The target was a DUF3168 domain-containing protein from Rhodobacterales.

Target sequence: MSSPATELQDAIEAAVRADAALMAIIAGIYDRVPDRPWGAANGYISFGPWDSVSQEGGCQAIEDVSLQLDAWSNRTGRAHCEEIMQRLRRIMGQVQTDRHPIVARGDPFSQVLRDPNGLTLHGVLRYEFQMERYDG

Starting nanobody, numbered sequentially along the chain: QVQLQESGGGLVQPGGSLRLSCAASGSISLILQMGWYRQTPGNQRELVATINNDGKIKYADSLKGRFTISRENAENTVYLQMNSLKPEDTAIYYCKYFILLRGGDLGDYWGQGTQVTVSS

Computed backbone of the complex, before any changes:
Amino acid sequence: MSSPATELQDAIEAAVRADAALMAIIAGIYDRVPDRPWGAANGYISFGPWDSVSQEGGCQAIEDVSLQLDAWSNRTGRAHCEEIMQRLRRIMGQVQTDRHPIVARGDPFSQVLRDPNGLTLHGVLRYEFQMERYDG
Amino acid sequence: QVQLQESGGGLVQPGGSLRLSCAASGSISLILQMGWYRQTPGNQRELVATINNDGKIKYADSLKGRFTISRENAENTVYLQMNSLKPEDTAIYYCKYFILLRGGDLGDYWGQGTQVTVSS
């Protein structure tokens, strides 16, 4: 049985891969980052840590899912990473799940940081979702 | 390693005020967000307020106007000023920090909680 968090991750991955403009500026979106993730785009997206917490009670179970995405850029300047982040924010605000529907979206955290090496930009995007979980 | 130290809780009469504080120490490269949550028995923790490192603040809608979050960056400390307290505000209050560690890992860290009791 797919969990709410797993379905959400799959839906996000599919939405990213369906966005031609986003795919044109990244090498890929990875759950497990490969040894050479940058590609010709000099950028990629990875899934960060996630948490889920089940709420008690009733016939209808609700899960609070916290999910992080990381955008990475080695291009000069901030524009590339900021564009990846802008497109990710749109996707995260619109993504839908079928088996375990999203019933609420929390405020996102979204920032672009410079890695200690000074060359890599790291966009951190974190969303909170409430999702219904269906056992059957 | 990150340690969070909460203080300022206690017993107060309805209409009173309390100021909570939470200081972070340890192997911190950057604090991305500071926040306050609260929990009553039998319920999940609920958001009270957050403040991001860029200064953006968010409050739970039901608490807007009575509670004020603020920070002191030089001391890695977040505050929650709670005014016009009601019995419904009785809860354990937790601070939470979203932190980039010096090793590069990002993570959430929670305080131990401080009890706030509003009782006539």

All structures and binding outcomes here were predicted computationally, and none has been measured.

The first trial was D54E+L106I. In the binder, D54 of CDR2 grazed target Q111, and L106 of CDR3 rested on target V124. The pair appeared to compromise predicted binding, so the starting sequence remained the working design. The variant could not be placed reliably on the target. Isoleucine branches closer to the backbone than leucine and may have fitted poorly against V124, but either substitution could have been responsible.

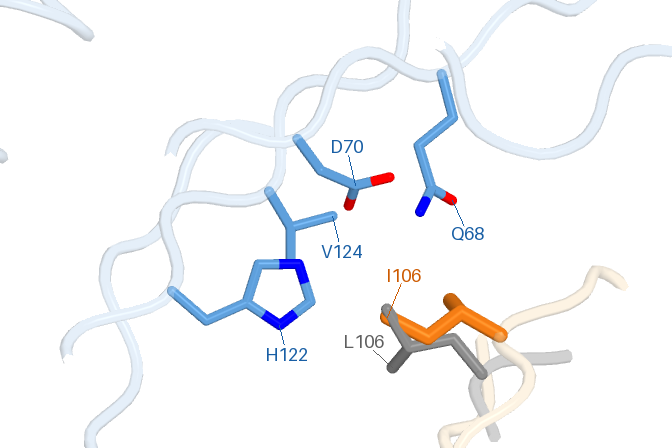
L106I, with the old side chain in gray, the new one in orange, and target Q68, D70, H122 and V124 in blue. Only one of the repeated predictions is pictured each time, with dashes for its possible hydrogen bonds; the text follows the consensus of the predictions, so the two can differ.

Trial 2 made N52T+D54S in CDR2, where N52 lay against target F109 and D54 was just within reach of target Q111. Modelled binding was impaired, and the pair was dropped. With no dependable pose, there were no new contacts to inspect. A branched threonine might have met the F109 ring less well, though its effect could not be separated from the serine's.

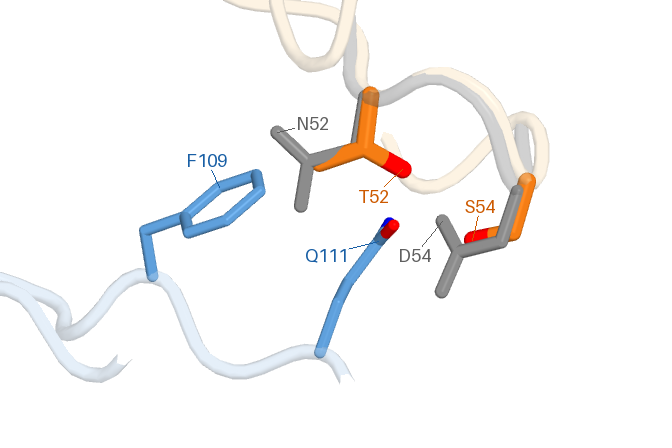
N52T+D54S laid onto the earlier design's pose, beside target F109 and Q111.

Trial 3, N53S+K58H, also lay in CDR2. N53 hydrogen-bonded to target Q111, while K58 only brushed target D107. The model returned poorer binding, and the variant was set aside. Its placement was uncertain, leaving it unclear whether the shorter side chain at 53 or the loss of lysine's charge and reach was to blame.

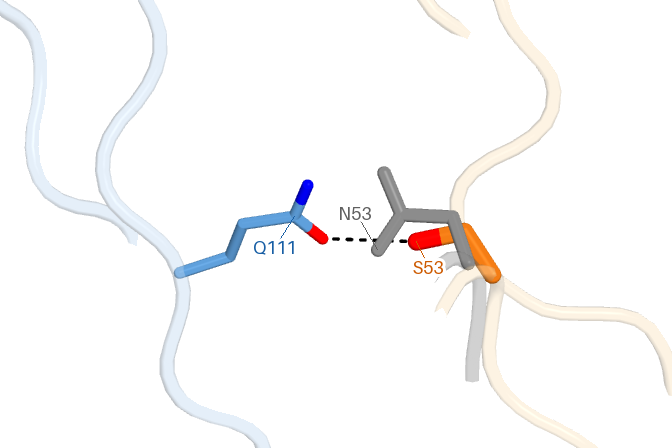
N53S next to target Q111.

In trial 4, L30Q replaced a CDR1 leucine that made glancing contact with target L113. The change increased predicted affinity and entered the working design. The glutamine touched L113 just as lightly, and framework Q44 lost its packing against target Q55, so the contacts did not explain the gain.

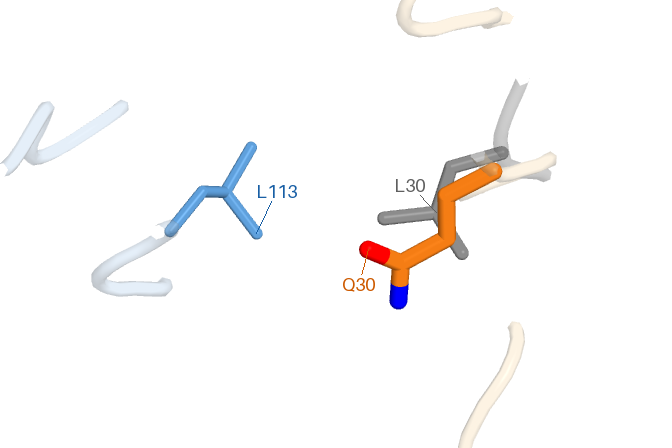
L30Q near target L113.

Trial 5 brought L100S+L101V to CDR3, where L100 skimmed target L113 and R114, and L101 skimmed target P116. The pair was predicted to weaken binding and was not kept. No convincing complex emerged. Since both leucines touched the target so lightly, they may have mattered more for the shape of the loop.

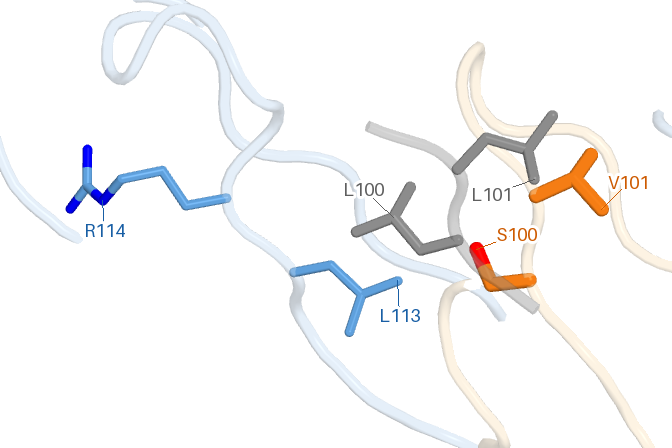
L100S+L101V with target L113 and R114.

Trial 6 was N52Q alone, lengthening the amide side chain that sat against target F109. It appeared about neutral in the calculation, and the working design kept its asparagine. Glutamine lay against the same ring, suggesting that there was room for an extra methylene but little to gain from it in this setting.

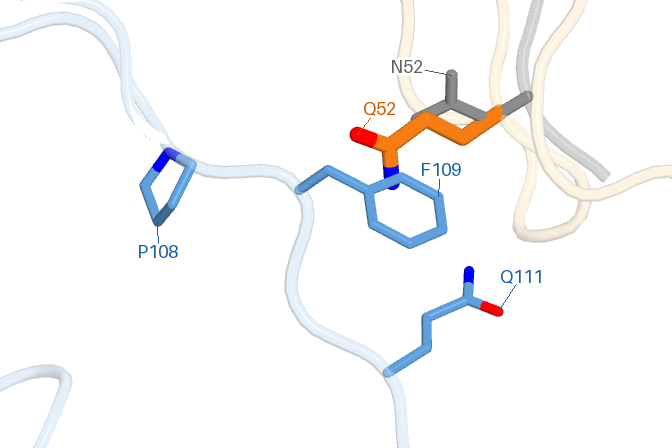
N52Q among target P108, F109 and Q111.

Trial 7, K58R, changed a lysine that had no consistent target contact in the working design. Predicted binding was essentially preserved, and the lysine stayed. The arginine did form a salt bridge with target E128. Exposed ion pairs often repay little more than the cost of shedding water and ordering the side chains, which may have been the case here.

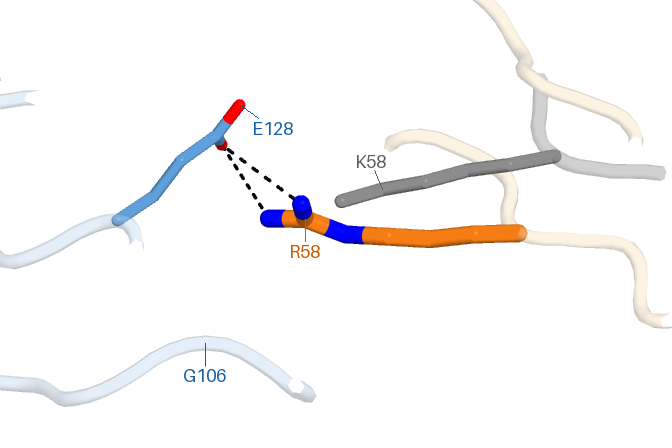
K58R with target G106 and E128.

In trial 8, K56L replaced a CDR2 lysine that formed a salt bridge with target D107. The model gave greatly impaired binding, and the substitution was discarded. The variant had no trustworthy pose. Leucine cannot pair with a carboxylate, so the likely costs were the lost bridge and a hydrophobic group left in polar surroundings.

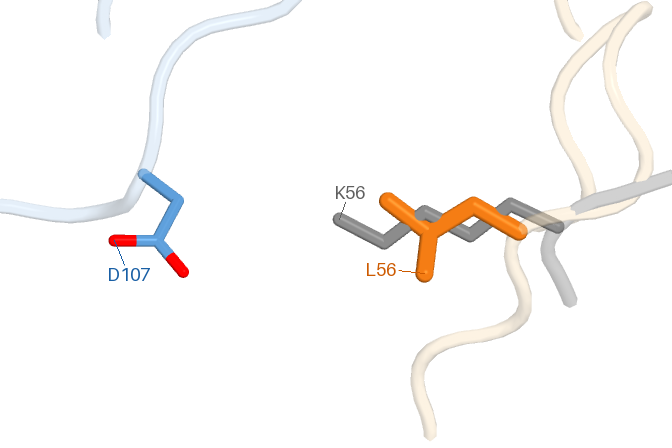
K56L beside target D107.

Trial 9 was F98M, at a CDR3 phenylalanine nestled against target F109, V124 and R126. The change raised computed affinity and joined L30Q in the working design. Methionine kept the contact with F109, and the binder shifted on the target. Binder Q33 now met target F109, the backbone of G104 hydrogen-bonded to target Q68, and D105 lay against target P49. Meanwhile, binder Q44 left target V53, and K56 gave up its salt bridge, which was evidently dispensable in this pose. A flexible side chain in place of a rigid ring probably allowed CDR3 to settle differently.

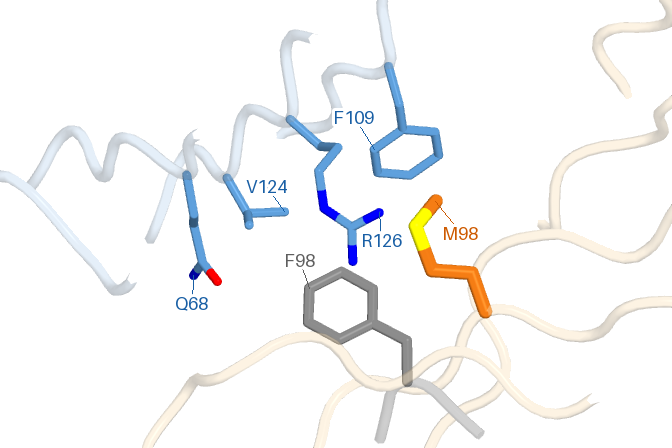
F98M with target Q68, F109, V124 and R126.

Trial 10, G104L, added a side chain to the CDR3 glycine whose backbone bonded to target Q68. It was predicted to leave binding about the same, so glycine was retained. The leucine preserved that bond and reached target W72. Binder L100 gained contact with target V124, the G103 backbone bonded to target H122, and L106 traded packing against target Q68 for F109. The added contacts may have been offset by the cost of rearranging the loop.

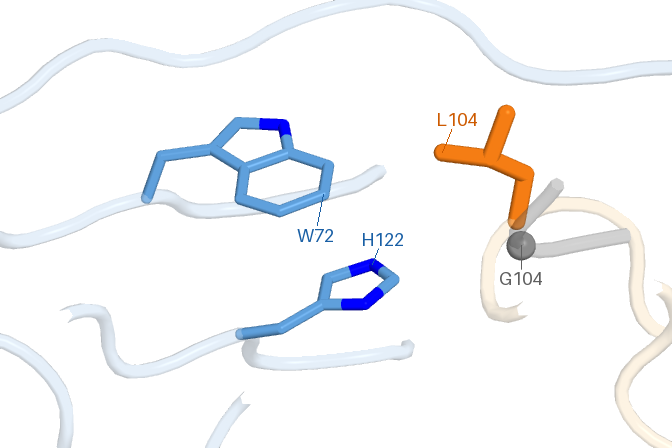
G104L near target W72 and H122.

In trial 11, L32S changed a CDR1 leucine that lay across target F109 and L113. It appeared to compromise modelled binding and was not carried forward. Serine still touched F109 and hydrogen-bonded to target Q111, but binder N53 lost its own bond to that residue. New contacts from binder Q44, L100 and L106 to target Q130, L113 and F109, respectively, did not compensate. Most likely, useful hydrophobic bulk had been lost while Q111 merely swapped partners.

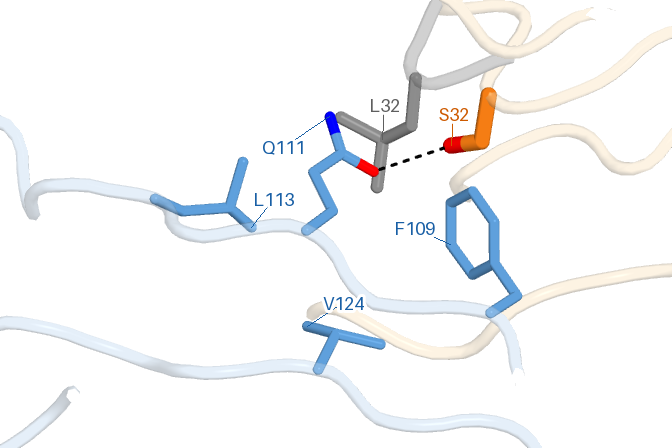
L32S with target F109, Q111, L113 and V124.

Trial 12 combined N52Q+N53S, at the asparagines that respectively leaned on target F109 and bonded to target Q111. Predicted binding improved, and both substitutions entered the working design. Q52 stayed against F109 and added hydrogen bonds to Q111 and the backbone of target S110, while S53 maintained the bond to Q111. Binder D54 came up against Q111, K58 bonded to the backbone of target P108, and L106 met F109. The smaller serine may have let the longer glutamine reach its partners. However, F98M had also arrived since N52Q was tried alone, so neither substitution could be given the credit.

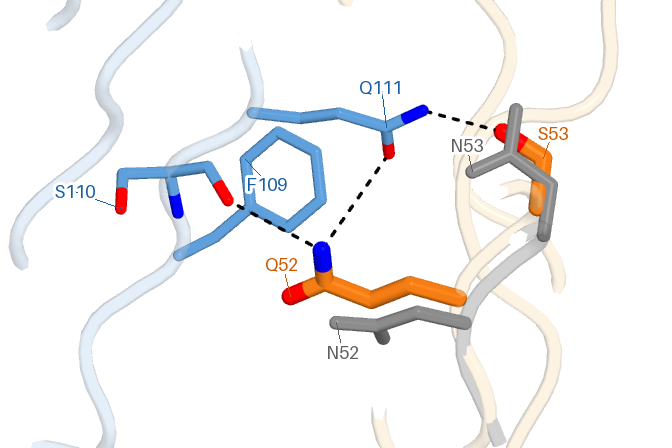
N52Q+N53S beside target F109, S110 and Q111.

Trial 13 was D54E+L100Q. Binder D54 now sat against target Q111, and L100 made only marginal contact with target L113. The model indicated far weaker binding, and the working design stood. No reliable pose was found. Both variants containing D54E had fared worse, hinting that a longer acid did not fit beside Q111, but each also altered a CDR3 leucine.

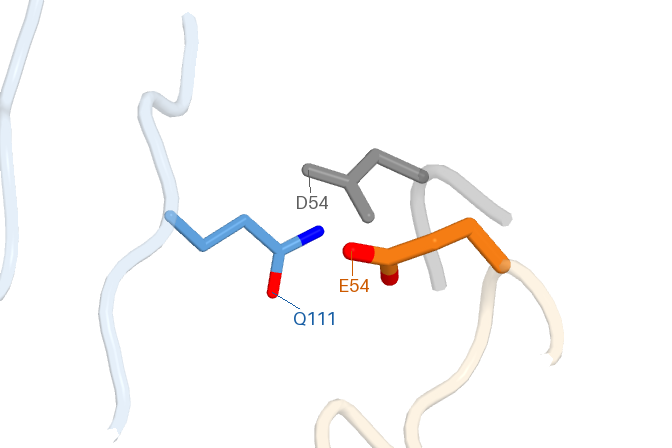
D54E next to target Q111.

Trial 14 made M98F+G104Y in CDR3. At this point M98 contacted target F109 and R126, and the G104 backbone bonded to target Q68. The pair sharply decreased predicted affinity and was rejected. F98 touched target F109, V124 and R126, while the tyrosine spread over target W72, L113, D115, P116 and H122, hydrogen-bonding to the histidine. But the binder moved, Q52 lost its bonds to target S110 and Q111, and D54 came away from Q111. Accommodating one or both rings seems to have pulled CDR2 out of register.

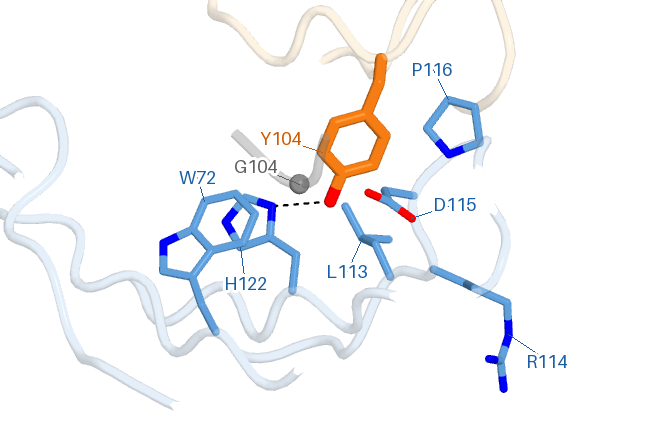
G104Y, with the old binder laid onto the new pose, among target W72, L113, R114, D115, P116 and H122.

In trial 15, Q52L replaced the glutamine that lay on target F109 and bonded to target Q111 and the S110 backbone. It was predicted to weaken binding severely, so glutamine remained. Leucine still covered F109 but could make neither hydrogen bond, and the contacts of binder D54 with target Q111 and K58 with target P108 disappeared too. Packing alone was apparently insufficient here, and the amide probably helped hold the neighbouring part of CDR2 in place.

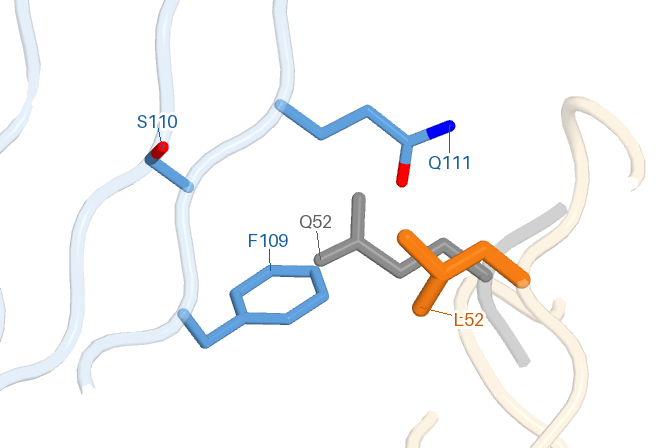
Q52L with target F109, S110 and Q111.

The best design overall carried L30Q+N52Q+N53S+F98M. Its predicted binding was far better than that of the starting nanobody, although the modelled interface was only moderately confident.

Final sequence: QVQLQESGGGLVQPGGSLRLSCAASGSISQILQMGWYRQTPGNQRELVATIQSDGKIKYADSLKGRFTISRENAENTVYLQMNSLKPEDTAIYYCKYMILLRGGDLGDYWGQGTQVTVSS

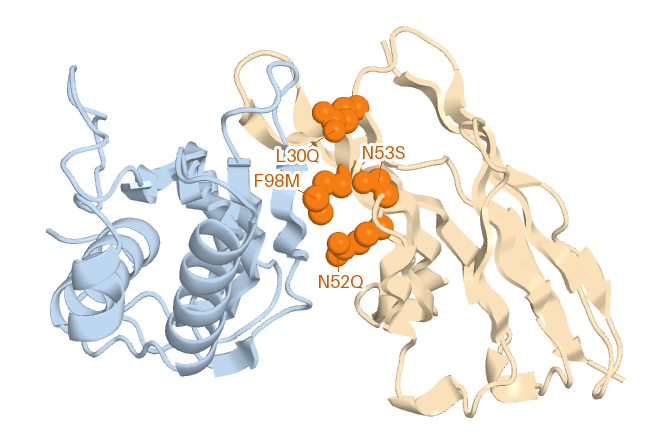
The whole final complex, with the target in pale blue, the binder in pale orange, and the side chains that differ from the start as orange spheres.

Taken together, the predictions favored a binder that covered the hydrophobic strand residues F109, L113 and V124 of the target and satisfied the polar groups around them. The cover came from leucine at binder position 32, flexible methionine in preference to phenylalanine at 98, and leucine at 106. In CDR2, the preferred arrangement was glutamine at 52 beside serine at 53, both bonding to target Q111, with the glutamine also reaching the S110 backbone. Glutamine was favored over leucine at 30, for no evident structural reason. The final model also had CDR3 backbone bonds to target Q68 and a salt bridge from binder D108 to target R126, though D108 was never varied.

The predictions argued against shrinking binder L32 to serine and against putting leucine at the polar positions 52 or 56, the latter tested only before the pose shifted. Paired substitutions involving D54 or the CDR3 leucines also fared poorly, without isolating a culprit. Extra contacts from arginine at 58 or leucine at 104 brought no computed advantage, and aromatic rings at both 98 and 104 were strongly disfavored. What the models favored was hydrophobic cover around target F109 that left the CDR2 hydrogen bonds intact.